The target is pterin-4-alpha-carbinolamine dehydratase: MSTLNQAHCEACSAGAPQVSEAELPELLRQIPDWNIEVRDSVMQLEKVFLFKNFKFALAFTNAVGEIAEAEGHHPGLLTEWGKVTVTWWSHSIKGLHRNDFIMAARTDEVAAKAEGRK

The starting nanobody, numbered sequentially along its chain, is: EVQLVESGGGLVQPGGSLRLSCAASGRTFSRYDMAWFRQAPGQEREFVAGISAETDFTLYADSVRGRFTNSRDNSKNTLYLQMNSLRAEDTAVYYCAASTGGFGAAVFDPDAYDYWGQGTLVTVSS

All structures here are computer models, and every effect on binding is predicted from them rather than measured.

Does arginine in place of Phe103, in the binder's CDR3, undermine what the starting design does well?

Yes, predicted binding is far weaker, so the starting design remains the reference, the best design so far. The backbone of Phe103 hydrogen-bonds to that of target Ile36, and it also bonds to target Asn35. With arginine, the nanobody cannot be placed reliably. Arginine has the same backbone atoms, so the aromatic ring may help position the loop for those bonds.

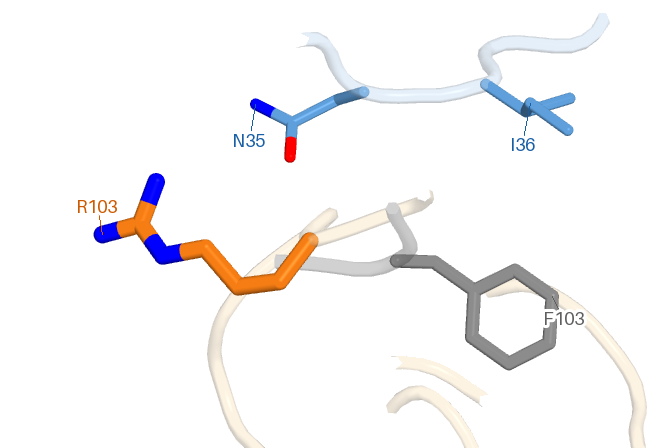
Arginine (orange) in place of binder Phe103 (gray), with target Asn35 and Ile36 in blue. Only one of the repeated predictions is pictured each time, with dashes for its possible hydrogen bonds; only those that persist from model to model count as bonds in the text.

How does the variant with arginine in place of Ala106, in CDR3, compare with the reference in affinity?

It matches the reference closely in predicted affinity and is not kept. Neither side chain holds a contact with the target, so the added charge appears to find no partner.

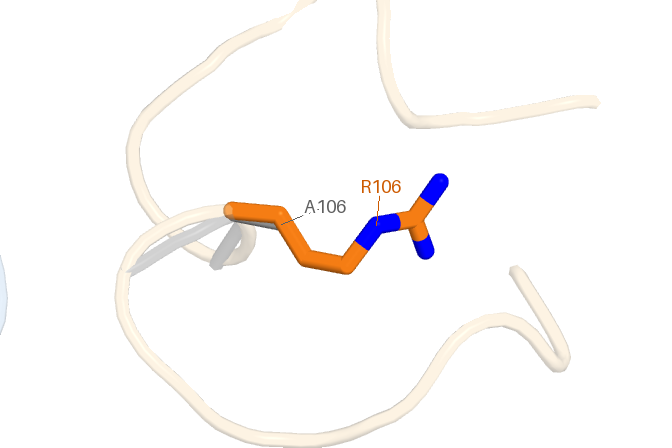
Arginine in place of binder Ala106, with no target residue near enough to show.

How does the nanobody bind with methionine in place of Ala105, in CDR3?

It is predicted to bind far more weakly than the reference. Alanine's methyl group rests against target Leu28, whereas the methionine variant has no dependable binding position. There may be room here only for a small side chain.

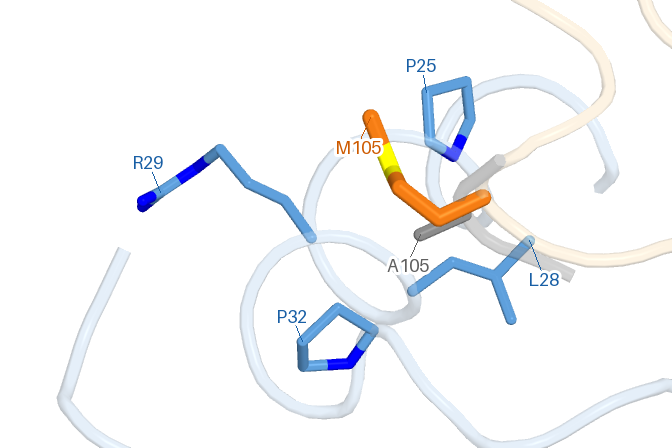
Methionine in place of binder Ala105, with target Pro25, Leu28, Arg29 and Pro32.

Does tryptophan in place of Gly104, in CDR3, undermine the reference's hold on the target?

Yes, modelled binding suffers badly. Glycine just grazes target Leu28, Trp34 and Asn35, and with tryptophan no convincing complex forms. The bulky ring probably crowds this close approach, or the loop may need glycine's flexibility.

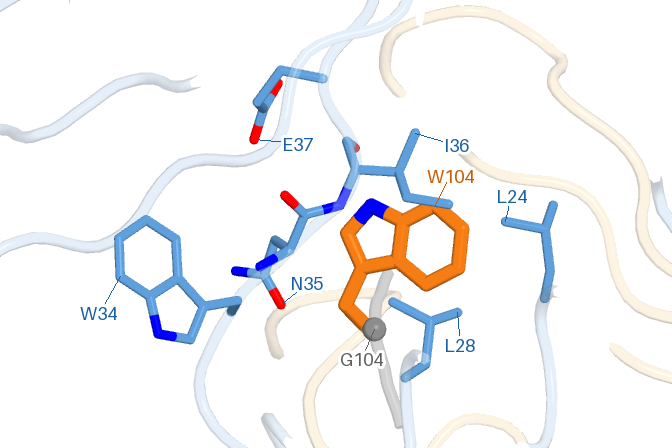
Tryptophan in place of binder Gly104, overlaid on the earlier pose, with target Leu24, Leu28 and Trp34 through Glu37.

How does affinity compare with the reference when CDR3 has methionine in place of Phe108?

This variant is predicted to outperform the reference and takes over that role. Phenylalanine lies against target Pro25 and Leu28, while methionine keeps Pro25 and trades Leu28 for Arg29. Elsewhere, binder Leu59 gains contact with target Pro25, and binder Arg65 loses its salt bridge to target Glu21. A flexible nonpolar chain may follow this helix surface better than a rigid ring.

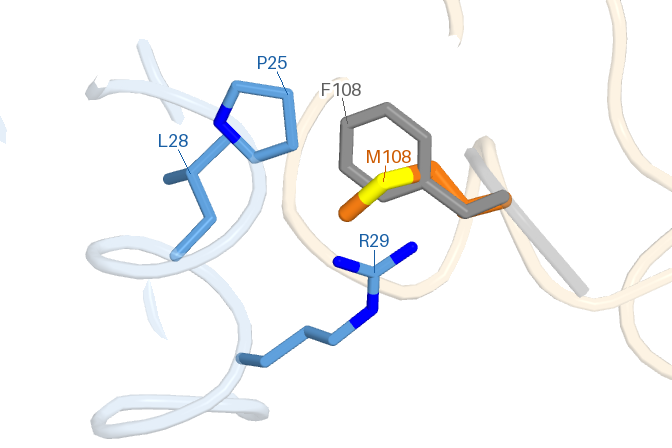
Methionine in place of binder Phe108, with target Pro25, Leu28 and Arg29.

How does the variant with serine in place of Val107, in CDR3, bind compared with the reference?

Its computed binding is weaker. Neither residue engages the target consistently, so the contacts do not explain the loss.

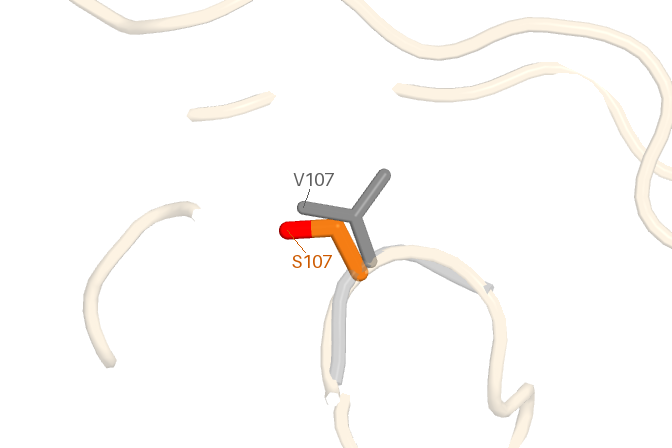
Serine in place of binder Val107, with no target residue near enough to show.

Does isoleucine in place of the binder's Phe103 undermine what the reference does well?

Yes, the predicted loss is large. Phe103 pairs its backbone with target Ile36, but the isoleucine variant has no trustworthy placement. Being hydrophobic is apparently not enough here.

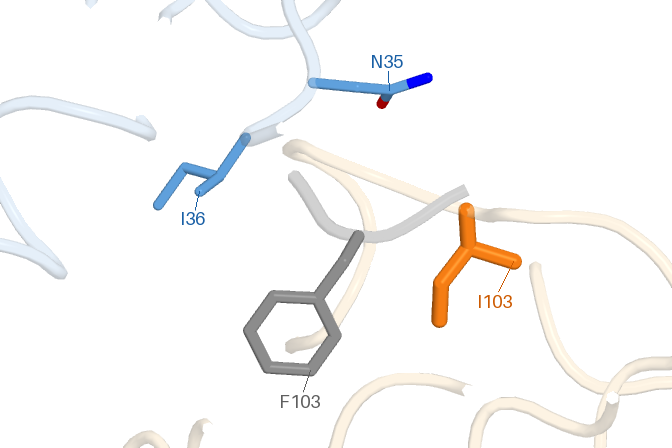
Isoleucine in place of binder Phe103, overlaid on the earlier pose, with target Asn35 and Ile36.

Where does leucine in place of the binder's Ala106 leave affinity relative to the reference?

Predicted affinity falls far short. Ala106 has no lasting target contact to lose, yet leucine leaves the complex uncertain. The contacts offer no explanation, and size alone is an unlikely one, since arginine is tolerated.

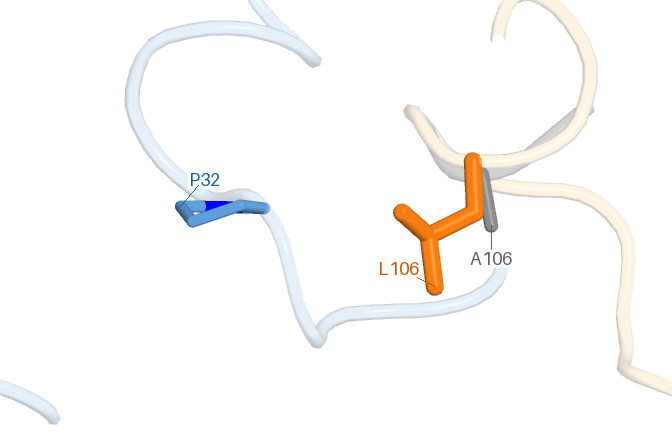
Leucine in place of binder Ala106, with target Pro32.

How does the nanobody bind with leucine in place of its Phe103?

It is expected to bind far more weakly than the reference. The backbone bond to target Ile36 gives way to a poorly defined complex. Leucine branches farther from the backbone than isoleucine and also loses, which suggests that the missing ring is what matters.

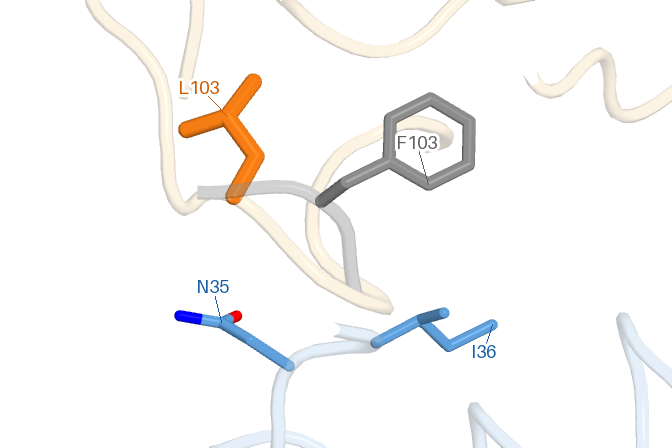
Leucine in place of binder Phe103, overlaid on the earlier pose, with target Asn35 and Ile36.

Does valine in place of Asp33, in CDR1, undermine the reference's binding?

No, it is predicted to build on it, and Val33 joins Met108 in the reference. Neither aspartate nor valine stays in contact with the target. Exchanging a charge for a nonpolar group might help settle the binding loops, but the contacts do not show why it helps.

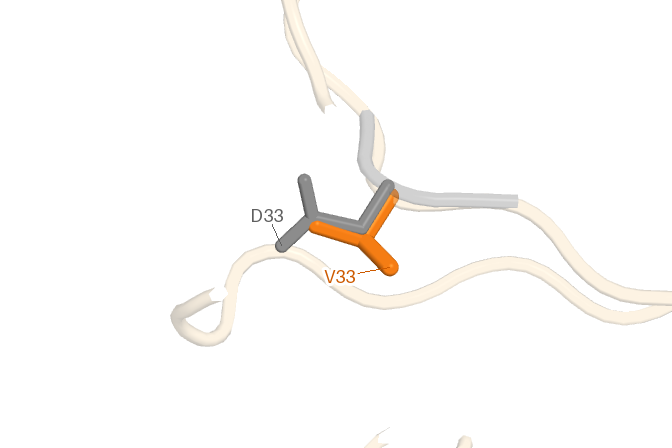
Valine in place of binder Asp33, with no target residue near enough to show.

With Val33 present, how does isoleucine in place of the binder's Phe103 compare with the reference?

It again falls far short in predicted affinity. The reference retains its backbone bond to target Ile36, while the variant finds no clear seat on the target. Val33 does not appear to ease the need for phenylalanine.

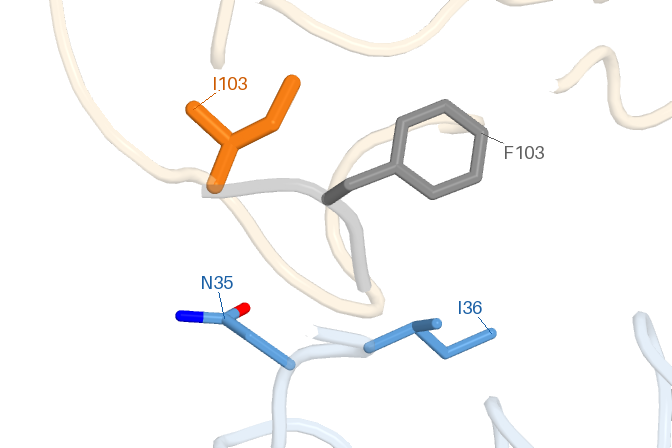
Isoleucine in place of binder Phe103, laid onto the earlier pose beside target Asn35 and Ile36.

How does the nanobody bind with isoleucine in place of its Met108?

Modelled binding is far weaker than the reference's. Methionine lies against target Pro25 and Arg29, and isoleucine holds neither, perhaps because its shorter, branched chain cannot reach. Target Glu21 gains a contact with binder Leu59, a hydrogen bond from the backbone of binder Tyr60 and a salt bridge with binder Arg65, but these do not compensate.

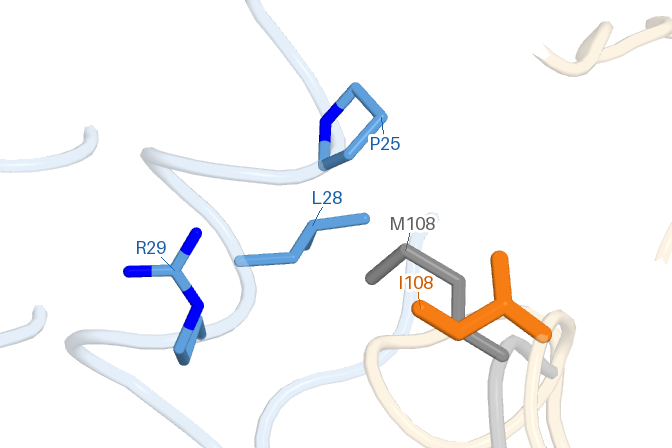
Isoleucine in place of binder Met108, with target Pro25, Leu28 and Arg29.

Does aspartate in place of Phe57, in CDR2, undermine what the reference does well?

Yes, predicted binding drops sharply. The ring sits against target Leu24 and Met43, and with aspartate no credible binding arrangement emerges. Burying a charge against these nonpolar residues probably costs it its surrounding water and offers nothing in return.

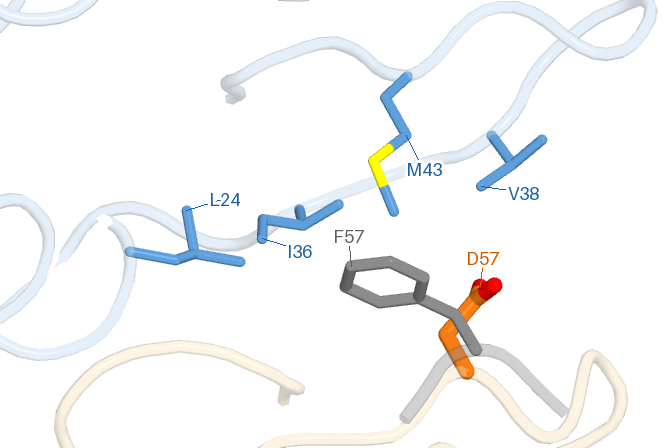
Aspartate in place of binder Phe57, with target Leu24, Ile36, Val38 and Met43.

How does the variant with leucine in place of the binder's Ala105 compare in affinity?

It is computed to fall far short of the reference. Leucine keeps alanine's contacts with target Leu28 and Pro32 and adds Arg29, but binder Met108 loses its own contact with that arginine. Binder Leu59, Tyr60 and Arg65 again pick up target Glu21. As with methionine here, extra bulk may disturb how CDR3 fits the helix.

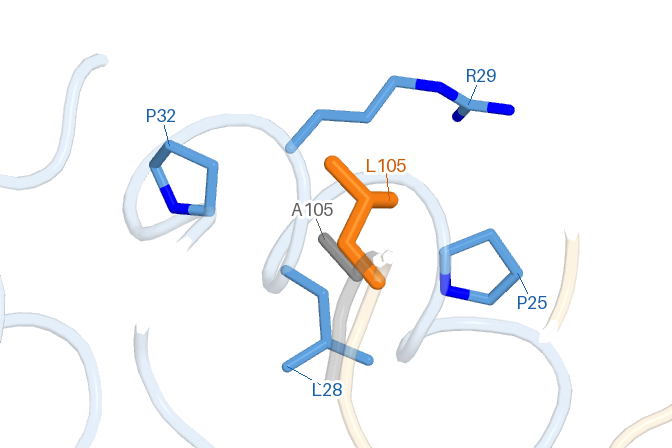
Leucine in place of binder Ala105, with target Pro25, Leu28, Arg29 and Pro32.

How does the nanobody bind with leucine in place of its Phe57?

It is predicted to bind more tightly than the reference, and the swap is carried forward. Where phenylalanine meets target Leu24 and Met43, leucine nestles against the strand residues Ile36, Val38 and Met43. Binder Phe103 also gains packing against target Ile36. A smaller side chain that is still nonpolar may let both loops sit more snugly.

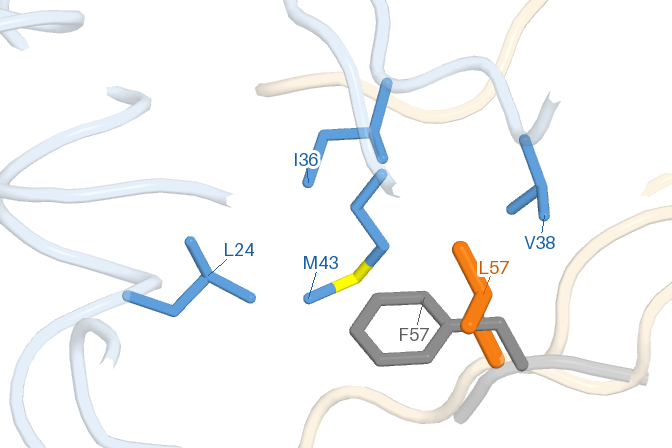
Leucine in place of binder Phe57, with target Leu24, Ile36, Val38 and Met43.

Does arginine in place of the binder's Ala106 undermine this updated reference?

No, predicted binding keeps pace, and the reference stays as it is. Unlike alanine, arginine brushes target Pro32, while binder Phe103 loses its packing against target Ile36. These changes appear to be minor or to cancel out.

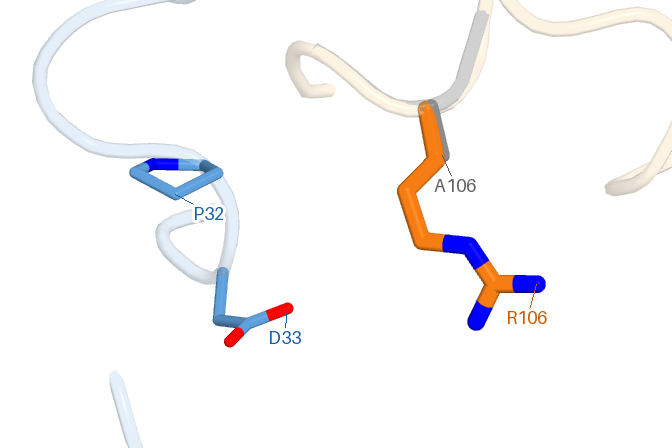
Arginine in place of binder Ala106, with target Pro32 and Asp33.

With Leu57 present, how does isoleucine in place of the binder's Phe103 compare with the reference?

Its predicted affinity falls far short. Phe103 now offers target Ile36 both a backbone hydrogen bond and close packing, and isoleucine once more leaves the nanobody's position unresolved.

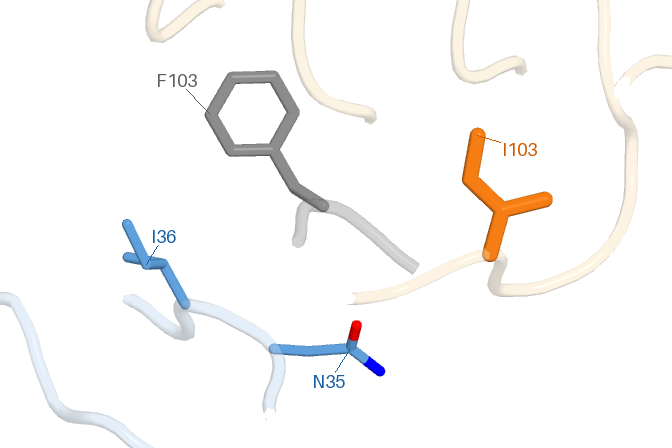
Isoleucine in place of binder Phe103, superimposed on the earlier pose, with target Asn35 and Ile36.

The best design overall carries Val33, Leu57 and Met108. Its interface is modelled with confidence, and it is predicted to bind far better than the starting nanobody.

Its sequence is: EVQLVESGGGLVQPGGSLRLSCAASGRTFSRYVMAWFRQAPGQEREFVAGISAETDLTLYADSVRGRFTNSRDNSKNTLYLQMNSLRAEDTAVYYCAASTGGFGAAVMDPDAYDYWGQGTLVTVSS

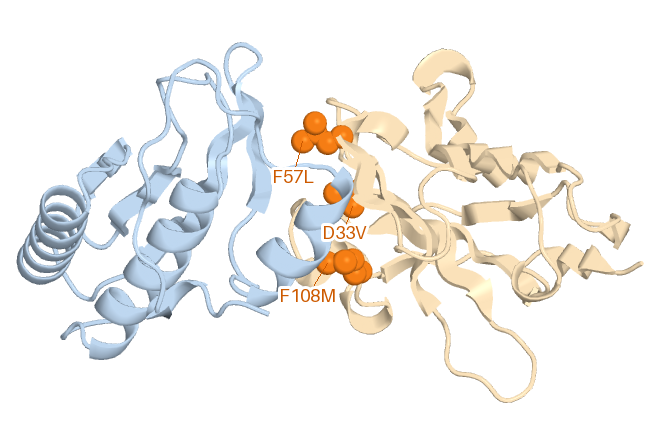
The whole final complex, with the target in pale blue, the binder in pale orange and the side chains that differ from the start as orange spheres.

What does this target want from a binder?

The predictions favor closely fitted nonpolar side chains around a backbone hydrogen bond. On the target's strands, binder Phe103 bonds to and rests against Ile36, binder Thr55 meets Val38, and binder Leu57 covers Ile36, Val38 and Met43. Along the target's helix and the loop after it, they favor a small alanine at binder position 105, against Leu28 and Pro32, and a flexible methionine at 108, against Pro25 and Arg29. Binder Leu59 covers target Leu24, Pro25 and Leu28, while framework Arg65 touches target Glu21 and Ala22 and hydrogen-bonds to the Glu21 backbone. Away from the contacts, valine is preferred to aspartate at binder position 33.

In the binder, the predictions argue against aspartate at 57, against arginine, isoleucine or leucine at 103, and against added bulk at 104 or 105. They also disfavor leucine at 106, serine at 107 and isoleucine at 108. A salt bridge to target Glu21 appears to be worth less than a well-seated CDR3.